# Substitutions in a minibinder against ribosomal protein uS4

The target is small ribosomal subunit protein uS4 from Listeria monocytogenes serovar 1/2a.

Target sequence: MARYTGPSWKVSRRLGISLSGTGKELERRPYAPGQHGPTQRKKISEYGLQQAEKQKLRHMYGLTERQFKNTFNKAGKLRGKHGENFMILLEQRLDNIVYRLGLARTRRAARQLVNHGHITVDGKRVDIPSYQVSVGQVISVREKSAKNSAIAESLEVSSFVPEYVTFDAEKLTGSLNRLPERSELAAEINEAFIVEFYSR

Starting binder: DDIEEGLERLRLLALRRQARNVGLDGAELREISKSERLQKALADVIRDEQEERGQFTEAEYRAEVARIFRELIAEDAEEARQ

A model of the two together, with the target as the first chain:
């Protein structure tokens, strides 16, 4: 017997919700052993910093340079901030959404699930990892894939599903319920550096 | 059949994940595994609370869902004894 009453939570939520989180640039580290601190004469290259940031994000999502740049260029055609739109488009990839729903333990495993045809979008098999998931589309595991041990293992060990995705345990379906906010994505990445890198 | 057994296993694992995510322990997860009635009730709670999740801090959300889950588990255990 379920007894769920409208909680005081609904009444009080307007009073105290504060979200914090930024995509702020990583703070500088203390000087490494062997460095001479402020007396060092060499300047840190802006290009080198920009390239490092680009590589960091690319490796985080496990993409080739071509795939990464293609997504970047697609983001440039959208209204709004190019860097934020880029981060969001990376997140919207089907392989990444499968990972975020906890159906695979790594993005590589999620990509394999998609490539091998274990995933449906709105009831239709989609085997393209770069497929852009729209808000409200329904992602699920094909019935014939229910015995896949990698999926079961992932569900057994994963503990967290981001706020911007919803998972229905009875239906074994997931969805992107809204686009993520930039603050919910890789806080250590300064996407402005990446925009500057590709502006060259 | 094998497919249906596989699907039932995945559904239970997904529900246990949701319970674990809000802080329930192993004993509580075992109680969930024992009762289909409880499983359905808990799934309904999660669905309803997901719609309002973004209005509160993650900690507030988890605490409220965990409180509701524990109440339902206790009610289910009491009914089973009678």
């Amino acid at each position: 017997m379920a007894r769920y009453t409208g909680p005081s939570w609904k009444v009080s939520r307007r009073l105290g919700i504060s979200l914090s989180g930024t995509g702020k640039e990583l703070e500088r580290r203390p000087y490494a052993p062997g460095q001479h601190g402020p007396t060092q004469r060499k300047k840190i290259s802006e290009y080198g910093l920009q390239q490092a940031e680009k590589q960091k994000l690319r490796h985080m999502y496990g993409l080739t340079e071509r795939q990464f740049k293609n997504t970047f260029n697609k983001a440039g055609k959208l209204r709004g901030k190019h860097g934020e739109n880029f981060m969001i488009l990376l997140e919207q990839r089907l392989d990444n959404i499968v990972y975020r729903l906890g159906l695979a333990r790594t993005r590589r495993a999620a990509r394999q699930l998609v490539n091998h045809g274990h995933i449906t979008v709105d009831g239709k098999r989609v085997d393209i990892p770069s497929y852009q998931v729209s808000v409200g589309q329904v992602i699920s595991v094909r019935e014939k894939s229910a015995k896949n041990s990698a999926i079961a293992e992932s569900l057994e060990v994963s503990s967290f599903v981001p706020e911007y995705v919803t998972f229905d345990a009875e239906k074994l379906t997931g969805s992107l319920n809204r686009l993520p906010e930039r603050s919910e994505l890789a806080a250590e990445i300064n996407e402005a550096f990446i925009v500057e890198f590709y502006s060259r | 059949d094998d497919i249906e057994e596989g699907l039932e296993r995945l559904r239970l694992l997904a529900l246990r994940r949701q319970a674990r995510n809000v802080g329930l322990d192993g004993a509580e997860l075992r109680e969930i595994s024992k009762s289909e009635r409880l499983q359905k009730a808990l799934a309904d709670v999660i669905r309803d609370e997901q719609e309002e999740r973004g209005q509160f801090t993650e900690a507030e959300y988890r605490a409220e869902v965990a409180r509701i889950f524990r109440e339902l588990i206790a009610e289910d255990a009491e009914e089973a004894r009678q």

Every structure and binding outcome here comes from a computed prediction of the interface, not from measurement.

## L10→Y

The starting binder is the first reference. What does tyrosine do at its position 10, in helix 1?

Result: The substitution is predicted to be neutral. Like leucine, tyrosine lies against target A146, I151, A152, L155 and L172, and it adds hydrogen bonds to the backbone of S145, A146 and N148. The binder shifts and its D2 loses a salt bridge to target K147, which may offset the gain.

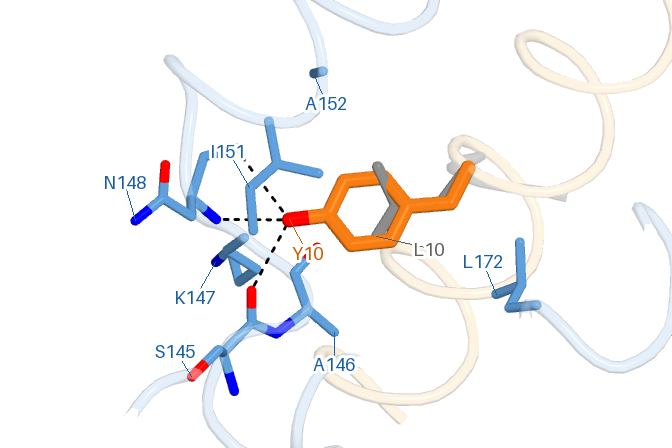
L10→Y, with the old side chain gray, the new one orange and target residues, including S145, A146 and N148, blue. These views use one predicted model apiece and draw its polar contacts as dashes; the text goes by what most predictions agree on, which may be fewer bonds.

## E52→D/E58→L/E60→Y

What follows from replacing three glutamates in binder helices 3 and 4?

Result: The design ranks about level with the reference. The shorter D52 loses salt bridges to target K10 and R13, while L58 replaces a like-charge approach to target E163 with packing. Y60 finds no lasting partner. These effects may cancel, or each may be small.

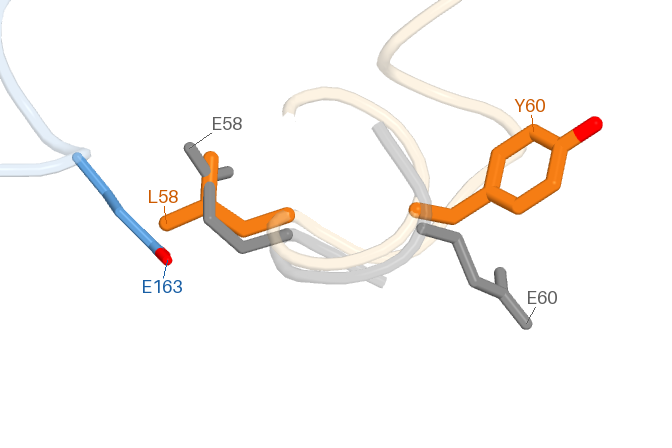
E58→L and E60→Y with target E163, the old binder overlaid on the new pose.

## L10→Y/R37→A

How does Y10 fare alongside alanine in binder helix 3?

Result: Predicted binding is essentially unchanged. Y10 again bonds to the target's loop backbone, and binder D2 again loses target K147. A37 touches target M1 as arginine did, so the long side chain seems dispensable.

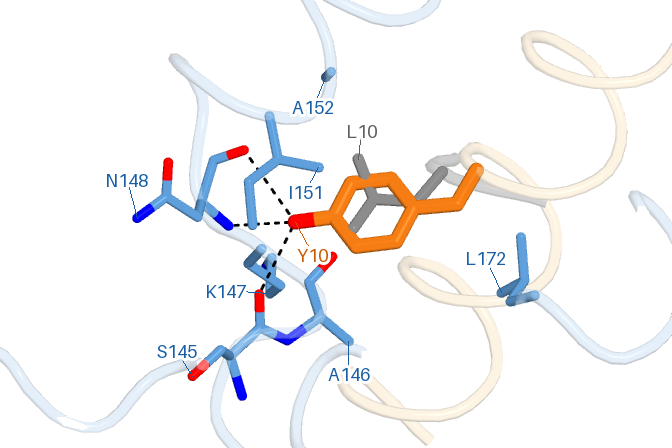
L10→Y among target residues including A146, I151 and L172.

## L13→Y/T57→N

What happens with a ring at binder position 13 and asparagine in a binder loop?

Result: The predicted effect is neutral. Y13 covers the same target helix residues as leucine, A152, L155 and E156, suggesting room for a ring but little reward. Position 57 makes no consistent contact before or after.

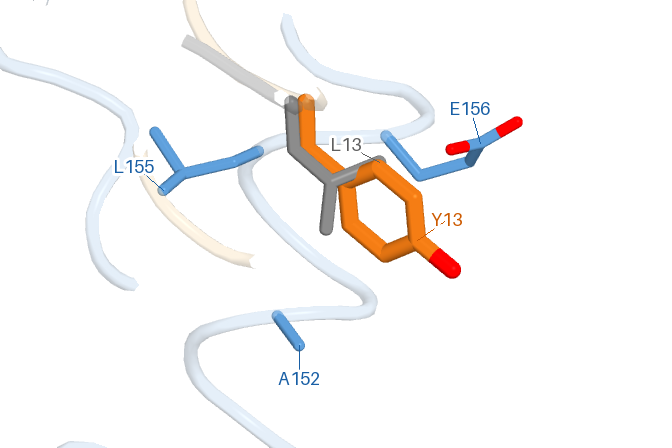
L13→Y beside target A152, L155 and E156.

## E52→T

Does removing the charge at binder position 52 matter?

Result: The ranking hardly moves. Threonine gives up the salt bridges to target K10 and R13, as aspartate did, so these pairs probably contribute little. Exposed charges often interact about as favorably with water as with each other.

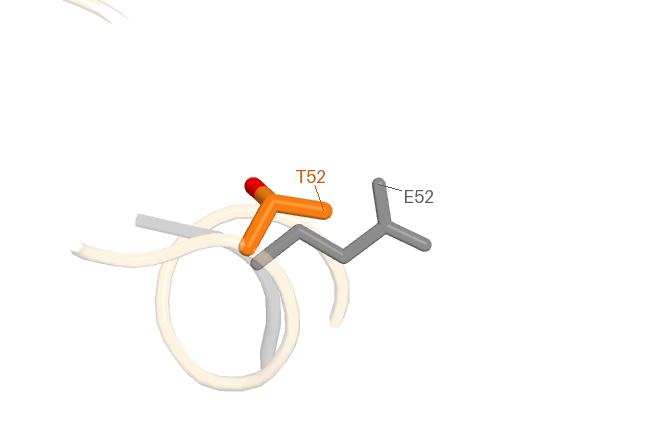
E52→T, with the old binder overlaid on the new pose and no target residue close enough to draw.

## R37→K

Can lysine stand in for arginine in binder helix 3?

Result: The exchange is predicted to be neutral. K37 keeps the positive charge but loses contact with target M1, which suggests that this contact is peripheral.

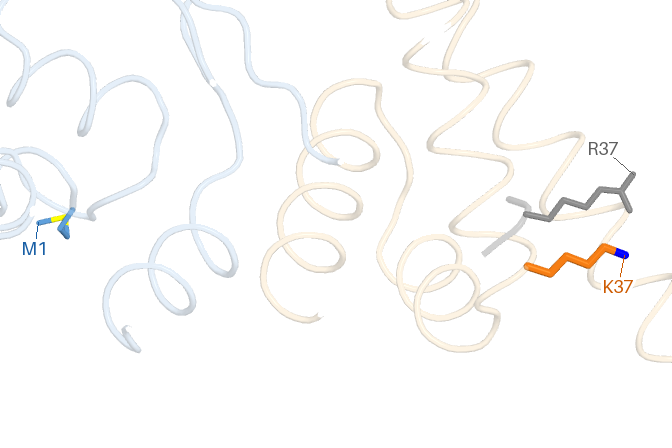
R37→K with target M1.

## L13→R/I68→S/E79→L

How does the binder respond to a new charge in helix 1 and two substitutions in helix 4?

Result: The modelled interface deteriorates sharply, and the binder cannot be placed reliably. In the reference, L13 rests on target A152, L155 and E156, I68 meets target Y4, and E79 grazes target M1. Putting a charge against the partly nonpolar patch under L13 is a plausible cause, but no substitution is isolated.

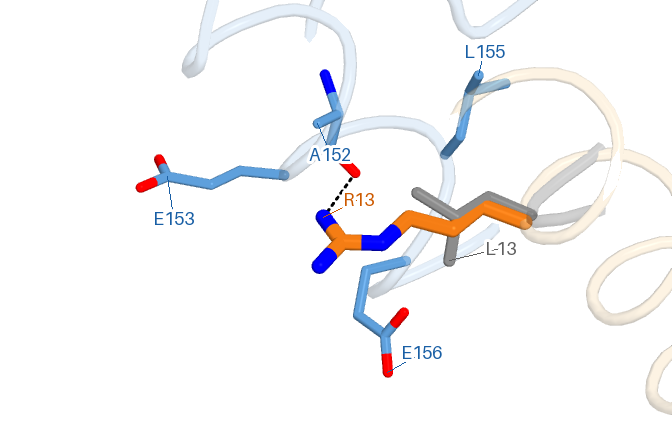
L13→R with target A152, E153, L155 and E156.

## I68→V

What does trimming one carbon from binder I68 do?

Result: This design ranks alongside the reference. Valine loses the contact with target Y4 at no evident cost. Losing Y4 is therefore unlikely to explain the previous outcome, although serine could also have disturbed the binder's own fold.

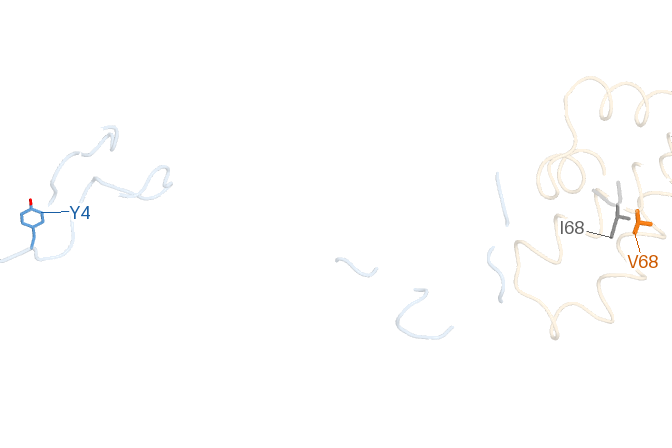
I68→V with target Y4.

## L10→Y/A80→Q

What if Y10 is paired with glutamine near the binder's C terminus?

Result: Little changes in predicted binding, and the starting binder remains the reference. Y10 repeats its backbone hydrogen bonds, binder D2 again parts from target K147, and neither residue at position 80 engages the target.

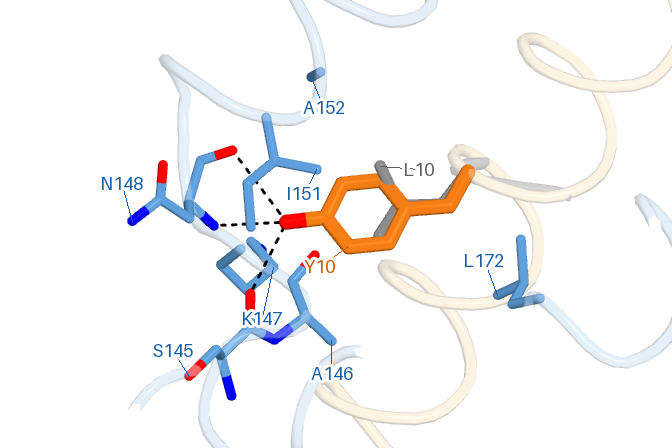
L10→Y beside the target loop from S145 to N148.

## L10→Y/L15→V/A77→I

How does Y10 combine with β-branched residues in binder helices 1 and 4?

Result: The combination is predicted to strengthen binding and becomes the reference. Y10 makes its familiar bonds, V15 only brushes target A169 as leucine did, and position 77 stays off the interface.

Since Y10 alone is neutral, its companions probably matter, perhaps by adjusting how the helices sit. The salt bridge from binder D2 to target K147 also survives this time, but the contacts do not single out a cause.

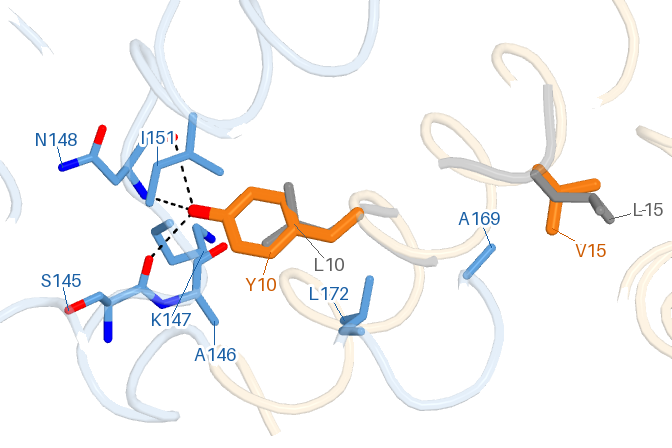
L10→Y and L15→V with target residues including A146, N148, A169 and L172.

## R17→H

What is the effect of histidine at position 17 of binder helix 1?

Result: It is predicted to be strongly deleterious, leaving no dependable pose. R17 hydrogen-bonds to target S158 and the backbone of target L101. Histidine is shorter and mostly uncharged, so it probably cannot span these partners.

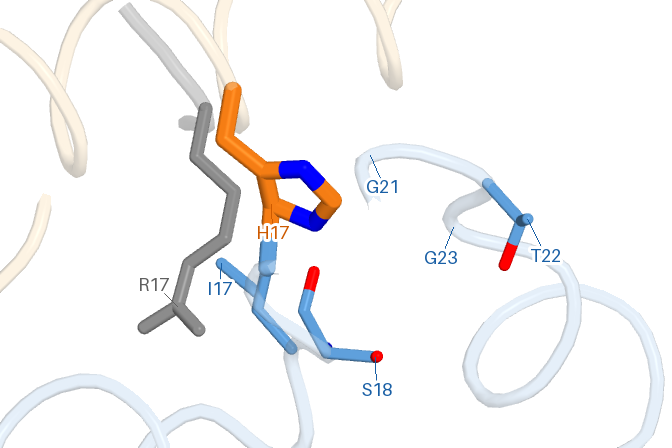
R17→H with target I17, S18, G21, T22 and G23, the old binder overlaid on the new pose.

## E51→K

What does a charge reversal in binder helix 3 bring?

Result: The design ranks higher and is the new reference. Neither side chain holds a target contact. Elsewhere, binder A14, R17 and Q18 gain packing against target F167, L155 and F160 respectively, while binder R47 loses its salt bridge to target E170. Lysine may better suit the acidic target stretch containing E163, D168 and E170, an indirect effect at most.

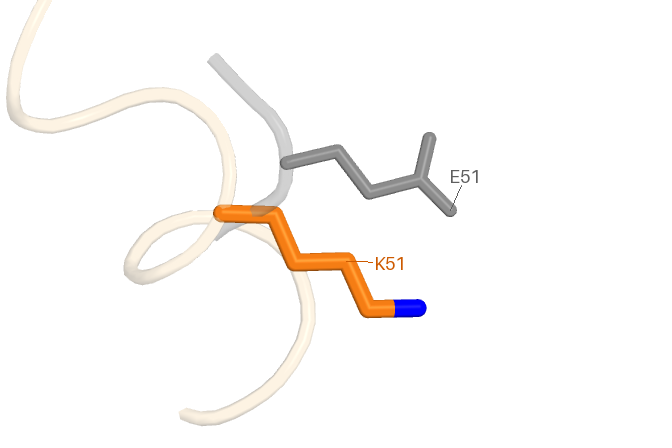
E51→K, with no target residue near enough to show.

## R11→Y

How does an aromatic residue fare at position 11 of binder helix 1?

Result: The predicted effect is strongly negative, and the binder's placement becomes uncertain. R11 lies along target E170 and L172 and hydrogen-bonds to the E170 backbone. A rigid ring probably cannot reproduce that pairing of a flexible stem with a donor tip.

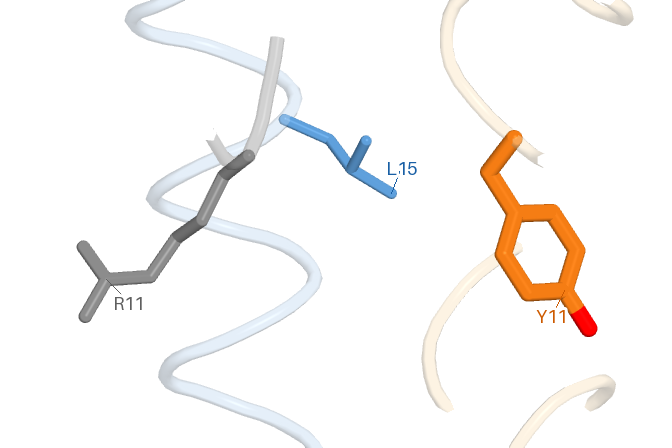
R11→Y with target L15, the old binder superposed on the new pose.

## G6→Y

What happens when a glycine in binder helix 1 acquires a large side chain?

Result: The substitution is predicted to weaken binding greatly. G6 only skims target A146. Tyrosine reaches target K147, but the binder shifts, its L7 leaves target A146 and L172, and its D2 loses the salt bridge to K147. The ring seems to wedge this end of the helix away.

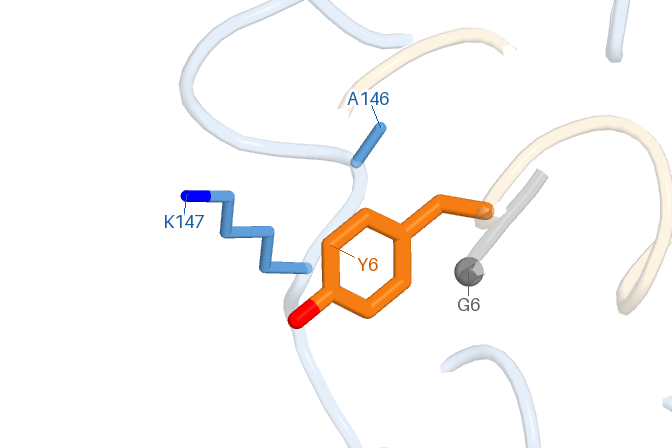
G6→Y with target A146 and K147, the old binder overlaid on the new pose.

## E8→R/G26→E/R37→A

Do charge changes across binder helices 1, 2 and 3 make a difference?

Result: The design probably ranks lower, and the reference stays. None of these positions has a persistent target contact before or after. The packing of binder R17 on target L155 and binder Q18 on target F160 disappears, but other contacts form, so the cause is unclear.

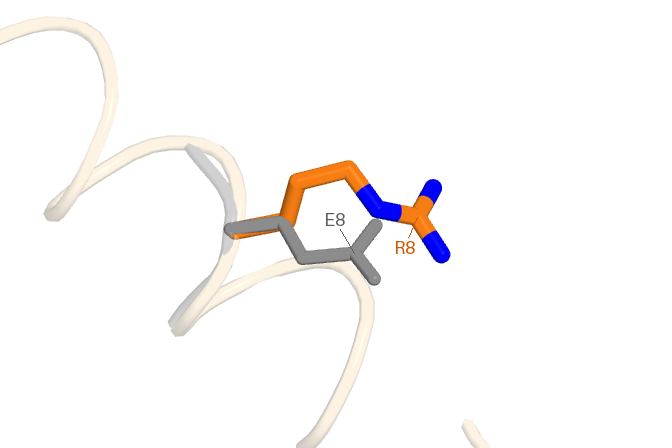
E8→R, with no target residue within drawing range.

## I3→D/Y10→L/R53→S

What comes of restoring binder L10 while changing positions 3 and 53?

Result: The modelled interface deteriorates markedly. D3 still touches target E143, now placing acid against acid. L10 keeps the nonpolar packing but lacks tyrosine's backbone bonds. In helix 3, S53 loses arginine's hydrogen bond to the backbone of target V161 and most of its contact with E163. Binder Q18 and V22 also leave target F160. Any of the three substitutions could contribute.

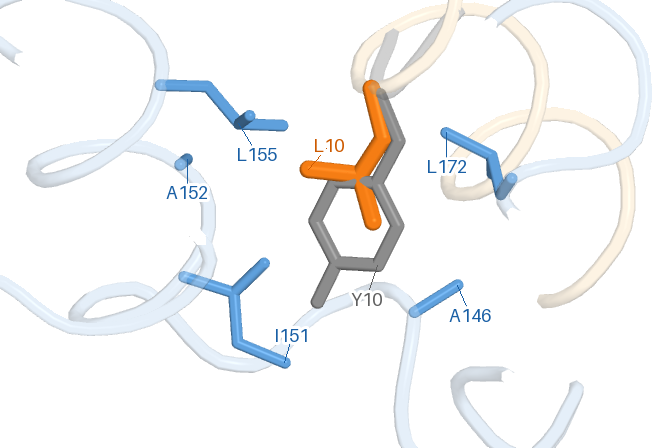
Y10→L with target A146, I151, A152, L155 and L172, the old binder superposed on the new pose.

## R53→N

What does asparagine at binder position 53 do on its own?

Result: This design ranks far lower, with no trustworthy pose. Asparagine can donate hydrogen bonds, but probably lacks the reach to the target V161 backbone, and it offers no positive charge beside target E163. Serine shares these limits, so losing R53 may account for much of the previous drop.

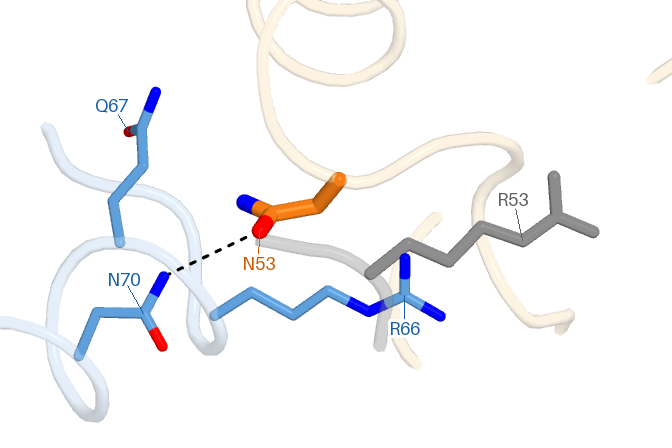
R53→N with target R66, Q67 and N70, the old binder overlaid on the new pose.

## E71→A

How does alanine compare with glutamate in binder helix 4?

Result: Alanine is predicted to be beneficial and joins the reference. Position 71 is off the interface in both designs. Binder R17 gains a hydrogen bond to the backbone of target G102, while binder Q50 loses one to that of target E163. This exchange does not clearly explain the gain; helix stabilization or reduced negative charge might.

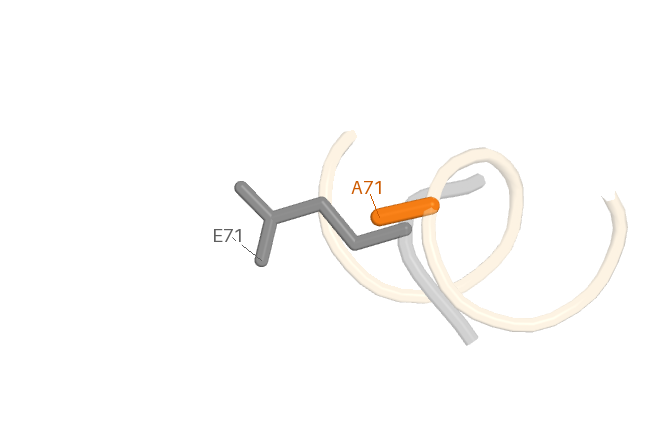
E71→A, with no target residue close enough to appear.

## R30→D/E64→R

What do opposite charge reversals in binder helices 2 and 4 produce?

Result: The predicted effect is slightly positive, and both are kept. Neither position contacts the target steadily in either design, net charge is unchanged, and binder R17 loses its bond to target G102. The contacts leave this small gain unexplained.

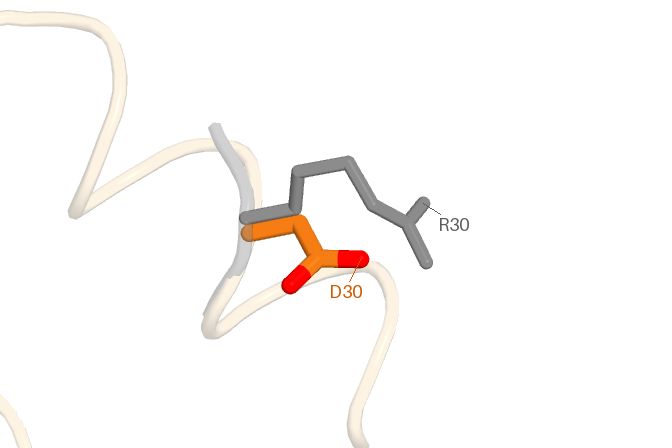
R30→D, with no target residue near enough to draw.

## The final design and what the predictions favor

The best design carries L10→Y/L15→V/R30→D/E51→K/E64→R/E71→A/A77→I. It ranks far higher than the starting binder, and its interface is predicted with confidence.

Final binder: DDIEEGLERYRLLAVRRQARNVGLDGAELDEISKSERLQKALADVIRDEQKERGQFTEAEYRARVARIFRALIAEDIEEARQ

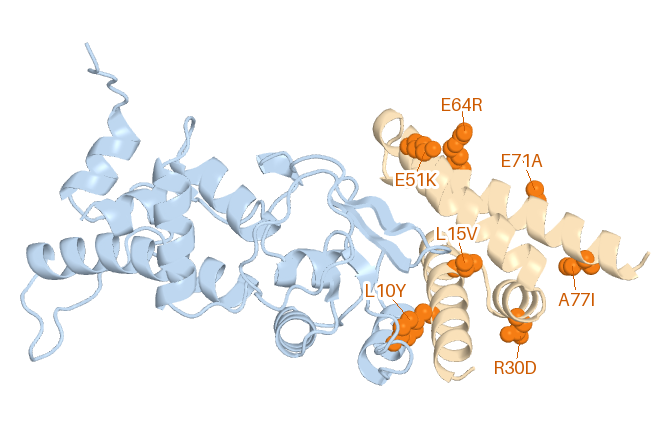
The final complex, with the target pale blue, the binder pale orange and side chains that differ from the start as orange spheres.

The predictions favor an interface led by binder helix 1. Nonpolar surfaces at L7, Y10, L13 and A14 cover target A146, I151, A152, L155, F167 and L172. Positions 10 and 13 accept leucine or tyrosine, with Y10 adding bonds to the target's loop backbone. Binder Q18, N21, V22 and Y61 gather around target F160.

They also favor long hydrogen-bond donors that reach the target backbone: binder R11 to E170, R17 to L101 and, from helix 3, R53 to V161. The single replacement tried at each is predicted to be very costly. Binder R20 makes similar bonds but is untested.

The models argue against replacing those arginines, adding bulk at binder position 6 and, less certainly, placing a charge at 13. Contacts with target M1, Y4, K10 and R13 appear expendable. Every predicted gain includes a substitution outside the direct interface, so such positions are worth varying while the anchoring side chains stay in place.